Biochemist: A lone tryptophan sits among the phenylalanines of this site on CspA, a bacterial cold shock-like protein. Our binder is an antibody Fv.

The target is: MATGTVKWFNDVKGFGFITPDDGSDDLFAHFSEIQAKGFKSLQENQRVSFDVKRGPKGKQAANIQPL

The starting Fv is: VH: EVQLVESGGGLVQPGGSLRLSCAASGFTSSVQIINWVRQAPGKGLEWVGEILIADFVETTHYAESVKGRFTISRDDSKNSLYLQMNSLKTEDTAVYYCAREVFITSSYESPRSKNAPWGQGTTVTVSS VL: DIVMTQTPLSLSVTPGQPASISCKSSQSLRGNTSINYLNWVLQKPGQSPQRLIYEASKRASGVPDRFSGSGSGTDFTLKISRVEAEDVGVYYCMQDLGGPTFGQGTKLEIK

Here is the predicted structure of the unmutated complex.
């Protein structure tokens, strides 16, 4: 489990990026990975915890939760 | 450098089908949005549809004018996108472009600001 | 759909003079962030479109600094400080908050 800050999130298109606290590269965040009730969205500068998924093309955020 | 090349255009009768291809090269980003945009003769630009591509995500959206008739798909092994056009109408006559969006990240040389290349286009003519 | 309205639809400009194009959207292009999802695109005669401005005010790579964008929410402006012969073409504003939509285009010509 890692922590970071939402860089931006487009709630119309359902994706954005998270800046990890450990200084690693920004991670893609898709609305399907957001663990929230109701409309799944994130706000600019929101603090979150997440897991890192690794795929063939790189890393993305998973199991994203508000802190 | 990123390049996009459209192909598959041609002459087709109303009600027919045609599949356009968008061959992509030079991509270094793990997340991409590719748009299909068309331009009827003497007219402005009109968005057709988009595909968002990431390792665990693939989503598509379409303009209302083509929804249910056009489908965007991809073939990662060939680094290509397709626009399947069914039930074509004379109003679909246009030059079709594919265009890539690039996202700003904290460390990438490929920020959203850099290069949003458009292909040279492929012409579709729907006429009896 | 988000409707984009450009004015004027055509401009005829003496070389070296400024030009200004207005774009209005039917709803705010800010979404839930500080980003304005507004772009300016130029299509030169016989060429594919090219992006000039993104996020309302940021120049795309290789775009001369005589091009500037401003505005927020629903009202946006593209300015060219000194028009040159190579600037001839049709300028479109485009939103990409959702599925992209384009303005009608503004044709720029040299007098």
């Amino acid at each position: 489990m890692a922590t970071g800050t939402v860089k931006w999130f487009n709630d119309v298109k359902g994706f954005g990026f998270i800046t990890p606290d450990d200084g690693s590269d920004d991670l893609f965040a898709h609305f399907s990975e957001i663990q929230a009730k109701g409309f799944k969205s994130l706000q600019e500068n929101q603090r979150v915890s997440f897991d890192v998924k690794r795929g063939p093309k790189g890393k993305q955020a998973a199991n994203i939760q508000p802190l | 450098e990123v390049q996009l090349v459209e192909s598959g255009g041609g002459l087709v009768q109303p009600g027919g089908s045609l599949r356009l291809s968008c061959a992509a090269s030079g991509f270094t980003s793990s997340v991409q949005i590719i748009n299909w945009v068309r331009q009827a003769p003497g007219k402005g630009l009109e968005w057709v549809g988009e595909i968002l591509i990431a390792d665990f995500v693939e989503t598509t959206h379409y303009a209302e004018s083509v929804k249910g008739r056009f489908t965007i798909s991809r073939d990662d092994s060939k680094n290509s996108l397709y626009l399947q056009m069914n039930s074509l109408k004379t109003e679909d006559t246009a030059v079709y472009y594919c265009a890539r969006e690039v996202f700003i990240t904290s460390s990438y040389e490929s920020p959203r600001s850099k290069n949003a290349p458009w292909g040279q286009g492929t012409t579709v003519t729907v006429s009896s | 759909d988000i409707v984009m309205t450009q004015t004027p639809l055509s401009l005829s400009v003496t070389p070296g003079q400024p030009a200004s194009i207005s774009c209005k959207s039917s709803q705010s292009l800010r979404g839930n962030t500080s980003i304005n999802y507004l772009n300016w695109v130029l299509q030169k005669p016989g060429q594919s479109p090219q992006r000039l401005i993104y996020e309302a005010s940021k120049r795309a790579s290789g775009v001369p600094d005589r091009f500037s964008g401003s505005g927020s929410g629903t009202d946006f402006t593209l300015k060219i400080s000194r028009v040159e012969a190579e600037d001839v073409g049709v300028y479109y504003c485009m939103q990409d908050l959702g599925g992209p939509t384009f303005g009608q285009g503004t044709k720029l010509e040299i007098k």

Structural biologist: Every structure and outcome here is computed, with no affinity measured. Numbering runs sequentially along each chain; binder residues carry VH or VL, and unprefixed residues are the target's. Initially, VH F103 lies against W8, F15 and F17, CDR-H2 meets the stretch around K57, and CDR-L1 follows W8 through D11.

Biochemist: What do VH T105->S, VH S107->R and VH Y108->G do in CDR-H3?

Structural biologist: Predicted binding is far stronger, making this mutant the running best. Unlike the old serine, VH R107 reaches T19 and G23 and hydrogen-bonds to the P20 and S24 backbones. VH S105 loosens against F17 and D26, VH G108 grazes K7, and the VH E109 backbone gains a bond to K7. Arginine's reach plausibly helps, but no edit is isolated.

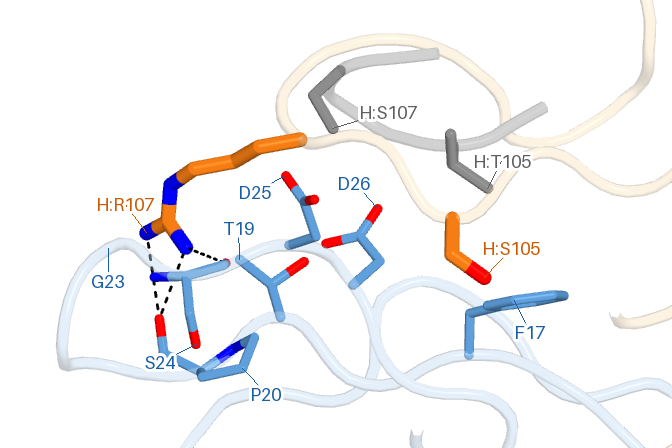
VH S107->R and VH T105->S near F17, P20, S24 and D26, with old side chains gray, new ones orange and target residues blue. Here and below, any dashes link polar atoms that lie close in one sampled model; the discussion ignores those that don't recur across predictions.

Biochemist: And VH E50->T, VH S105->K and VL G98->D?

Structural biologist: That mutant is predicted to bind worse. VH E50's salt bridge to K13 disappears, though VH E101 forms another. VH K105 finds no steady partner, VL D98 trades a backbone bond to K13 for contact with V12, and VH F103 leaves F15.

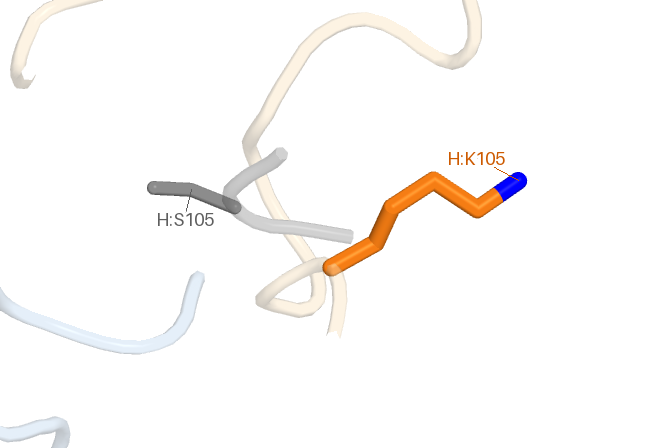
VH S105->K, with the old binder laid onto the new pose and no target residue close enough to draw.

Biochemist: How about VH S30->M with VH D55->Y?

Structural biologist: It comes out far behind in the prediction. VH M30 loses contact with K57. VH Y55 rests against K57 through K59, but lacks aspartate's hydrogen bonds to the K57 and G58 backbones, which may anchor this loop.

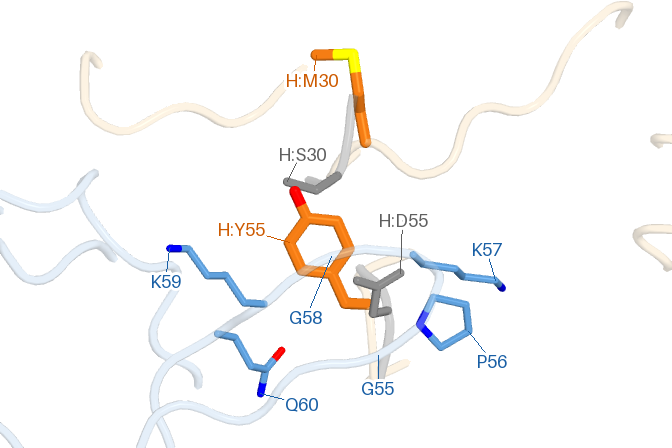
VH D55->Y and VH S30->M beside the target's G55 through Q60.

Biochemist: What about VH S113->D with VL Y37->W?

Structural biologist: Predicted binding is about level, so neither edit is kept. VH position 113 stays out of contact. In CDR-L1, VL W37 spans W8, N10 and K13 where tyrosine meets only N10, but VH E50 loses its salt bridge and VH E109 its bond to K7.

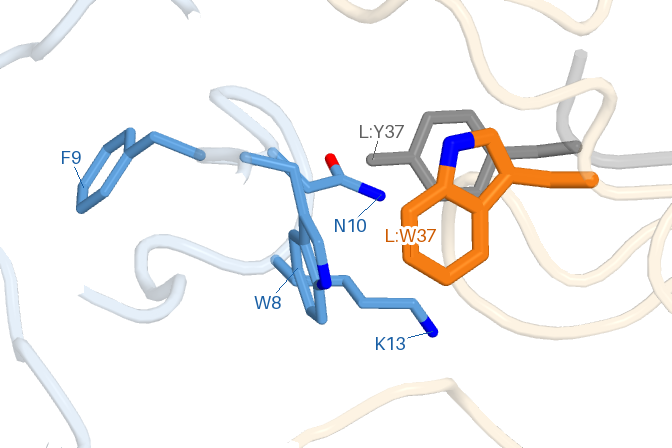
VL Y37->W beside W8, N10 and K13.

Biochemist: And two tyrosines, VH F103->Y and VL L97->Y?

Structural biologist: The prediction hardly moves. VH Y103 keeps the same aromatic partners, suggesting room for a hydroxyl. In CDR-L3, VL Y97 retains the backbone bond to N10 and adds a hydrogen bond to D11, without evident benefit.

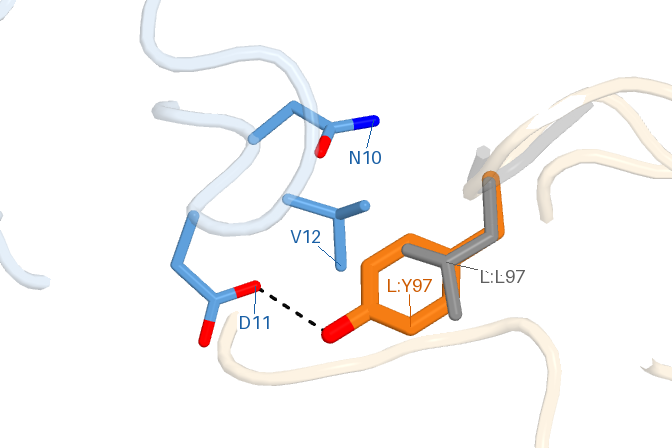
VL L97->Y beside N10, D11 and V12.

Biochemist: What if VL L97->Y comes with VL Y37->Q?

Structural biologist: Predicted binding is weaker. VL Y97 still contacts N10 and V12, while VL Q37 replaces ring packing against N10 with a hydrogen bond, and VH P111 leaves W8. Since the previous mutant tolerates VL Y97, I suspect the missing ring.

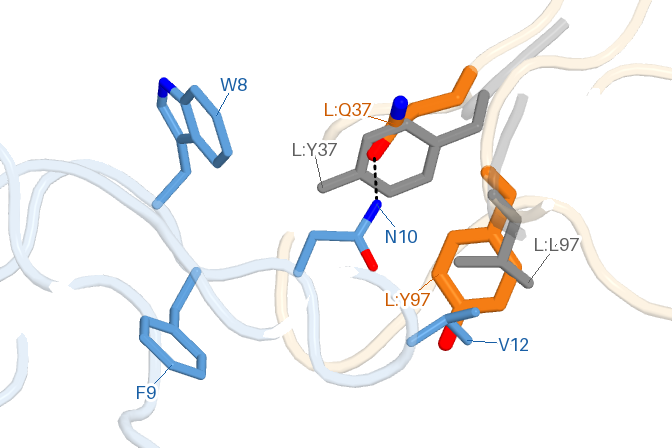
VL L97->Y and VL Y37->Q near W8, N10 and V12.

Biochemist: How do VH S105->R and VL D96->E fare?

Structural biologist: They come out behind in the prediction. VH R105 gains backbone bonds with D26 and K59, while VL E96, like aspartate, only brushes N10 and K13. The contacts don't explain the decline.

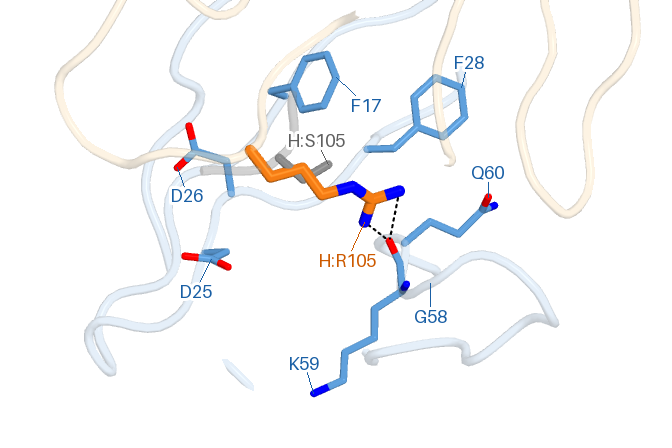
VH S105->R near F17, D26 and K59.

Biochemist: And VH S30->G, VH S106->D and VL G99->V?

Structural biologist: This mutant is predicted to bind worse. VH G30 retains little contact with K57, and VL V99 loses glycine's faint touch on K13. VH D106 stays near K7, D25 and D26, where the acidic pair might repel it.

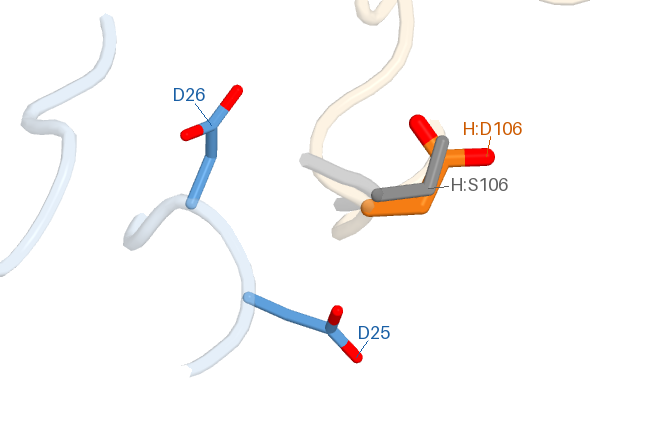
VH S106->D beside D25 and D26.

Biochemist: What happens with VH F56->D and VL N32->Q?

Structural biologist: Predicted binding is much weaker. VH D56 gives up the ring's packing against K53, R54, G55 and Q60. VL N32 hydrogen-bonds to F9, S41 and L42, whereas glutamine meets M1, A2 and D51, suggesting a shifted pose. Either edit could be responsible.

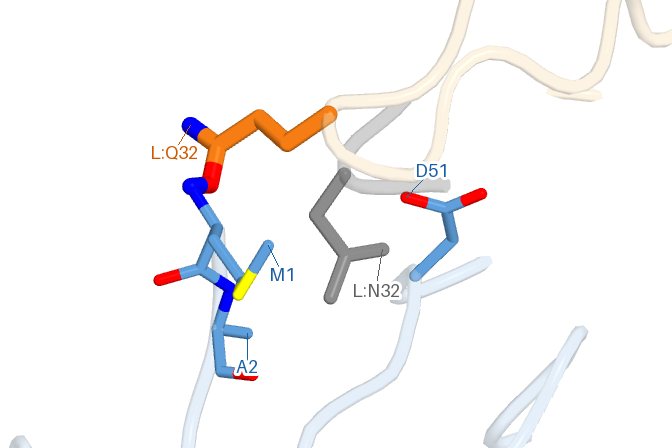
VL N32->Q near M1, A2 and D51, with the old binder laid onto the new pose.

Biochemist: And VH G108->M with VL N32->Y?

Structural biologist: It falls far behind in the prediction. The Fv cannot be placed reliably, so its new contacts are unknown. Added bulk near K7, or in the polar niche of VL N32, may be hard to accommodate.

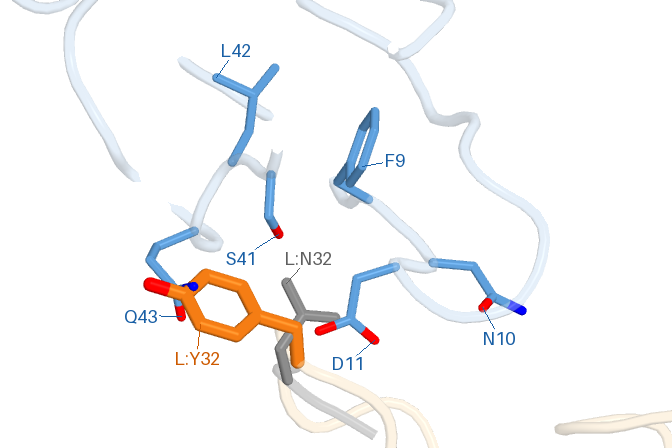
VL N32->Y near F9, D11, S41 and L42, with the mutant laid onto the earlier design's pose.

Biochemist: What about VH S105->T with VL Y37->W?

Structural biologist: This mutant is predicted to bind better and becomes the running best. The restored threonine sits against F17, which serine only skims, and bonds backbone to backbone with D26. VL W37 again adds W8 and K13, and the VL D96 backbone bonds to K13 as VH E50's bridge goes. The earlier tryptophan mutant is level, so threonine or the combination may matter.

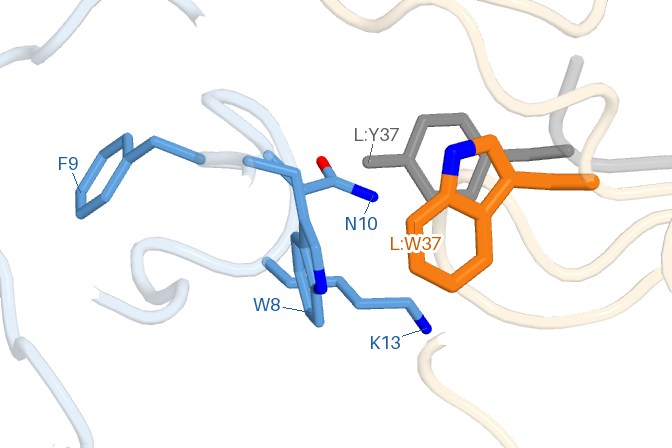
VL Y37->W with W8, F9, N10 and K13.

Biochemist: From there, what do VH D55->Y and VH F56->Y do?

Structural biologist: Predicted binding is essentially unchanged. VH Y55 contacts F28 and G58 without aspartate's hydrogen bonds, but VH Y56 now bonds to the G55, K57 and G58 backbones. That compensation could explain why VH Y55 is tolerated here.

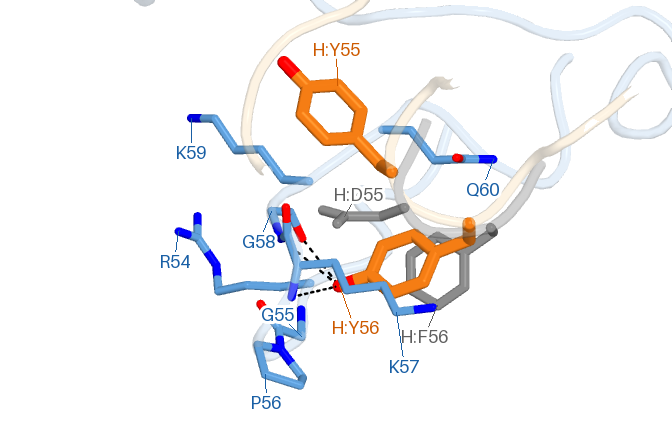
VH F56->Y and VH D55->Y along the target's R54 through Q60.

Biochemist: And VH T28->E with VH T105->Y?

Structural biologist: The prediction is roughly a tie. VH position 28 remains off the interface. VH Y105 keeps threonine's contacts and extends to L27, F28, K57 and G58, perhaps offset by VH F56 leaving G55 and VH V57 leaving F28.

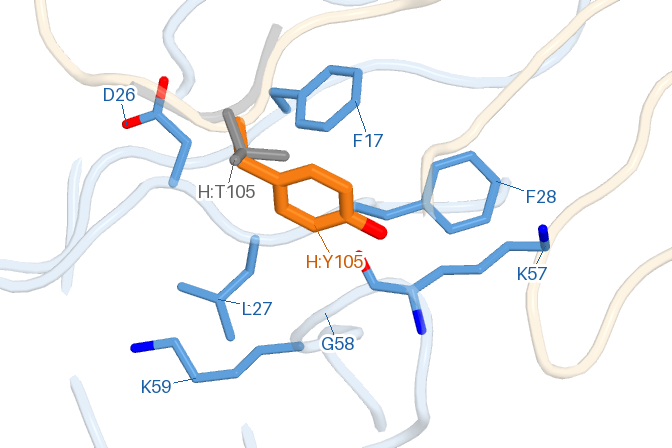
VH T105->Y among F17, D26, F28 and K57.

Biochemist: How about VH F56->V and VL D96->L?

Structural biologist: Predicted binding weakens. VL L96 preserves the backbone bond to K13, but VH V56 scarcely reaches K53 and Q60, and VH D55 loses its bond to G58. Valine is probably too small to replace the ring.

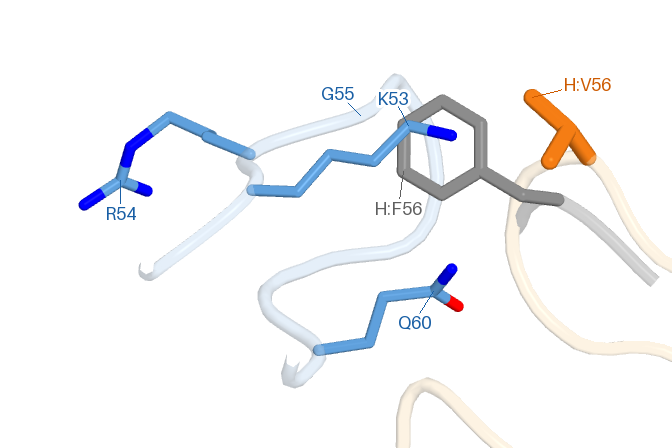
VH F56->V beside K53, R54, G55 and Q60.

Biochemist: What of VH I104->L, VH S106->N and VH R107->H?

Structural biologist: This mutant is predicted to bind about equally well. VH L104 still grazes F17, and VH N106 gains a backbone bond to K7. VH H107 keeps arginine's bond to S24 but loses P20 and G23, so arginine seems replaceable in this setting.

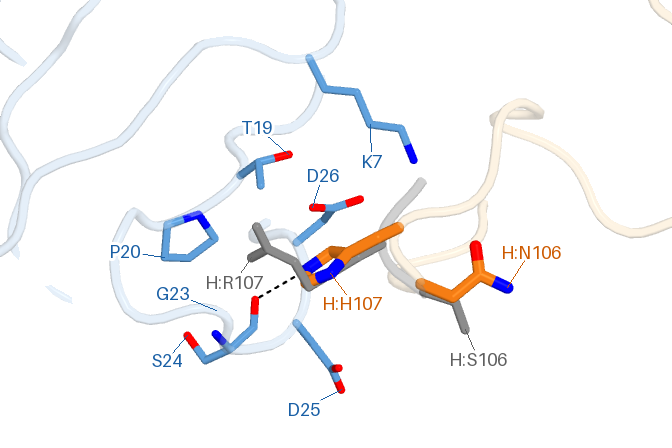
VH R107->H and VH S106->N near K7, P20 and S24.

Biochemist: And VH T105->N, VH E109->H and VL S34->M?

Structural biologist: They come out behind in the prediction. VH N105 loses threonine's hold on F17 and D26, VH H109 drifts from K7, and VL M34 exchanges hydrogen bonds to E44 for contact with W8. VH F103 also leaves W8 and F15, so several losses may contribute.

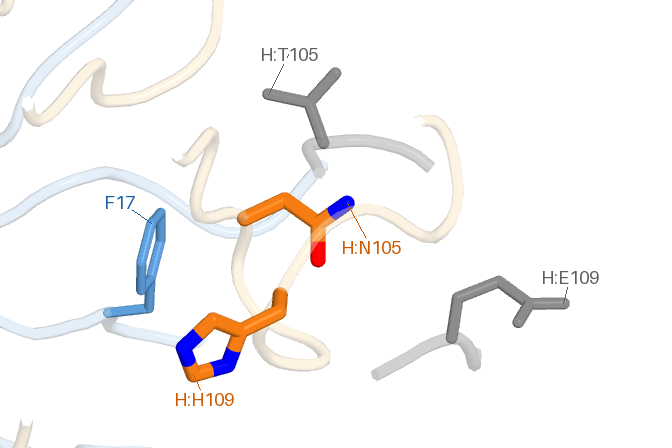
VH T105->N and VH E109->H with F17, the old binder laid onto the new pose.

Biochemist: Which design leads overall?

Structural biologist: The one carrying VH S107->R, VH Y108->G and VL Y37->W, with VH T105 as at the start. It is predicted to bind far better than the starting Fv, with a confidently modelled interface.

Its sequence is: VH: EVQLVESGGGLVQPGGSLRLSCAASGFTSSVQIINWVRQAPGKGLEWVGEILIADFVETTHYAESVKGRFTISRDDSKNSLYLQMNSLKTEDTAVYYCAREVFITSRGESPRSKNAPWGQGTTVTVSS VL: DIVMTQTPLSLSVTPGQPASISCKSSQSLRGNTSINWLNWVLQKPGQSPQRLIYEASKRASGVPDRFSGSGSGTDFTLKISRVEAEDVGVYYCMQDLGGPTFGQGTKLEIK

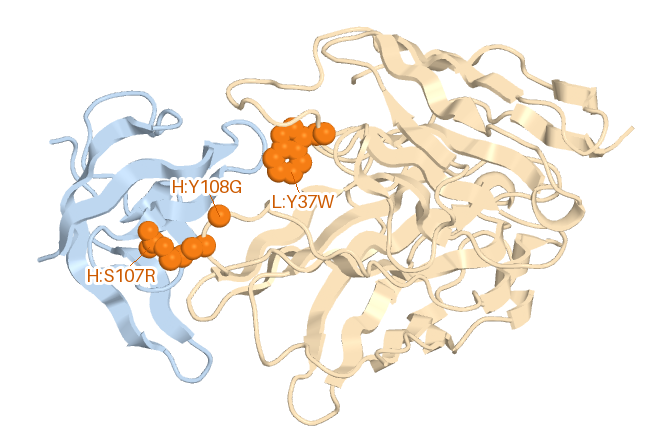
The final complex, target pale blue and binder pale orange, with side chains that differ from the start as orange spheres.

Biochemist: So what does this target want from a binder?

Structural biologist: The predictions favor covering W8, F15 and F17 with an aromatic ring at VH 103, flanked by tryptophan at VL 37 and threonine at VH 105, where tyrosine also seems tolerated. They favor another ring at VH 56, and side chains that hydrogen-bond to exposed target backbone: VH D55 or VH Y56 at K57 and G58, and arginine or possibly histidine at VH 107 near S24. Small polar residues appear to suit VL 32 and VL 34.

Since the edits come in groups, the cautions are inferences: avoid removing the rings at VH 56 and VL 37, enlarging VL N32, placing a positive charge at VH 105, or leaving the K57 loop's backbone without a partner. Extra contacts alone do not ensure stronger predicted binding.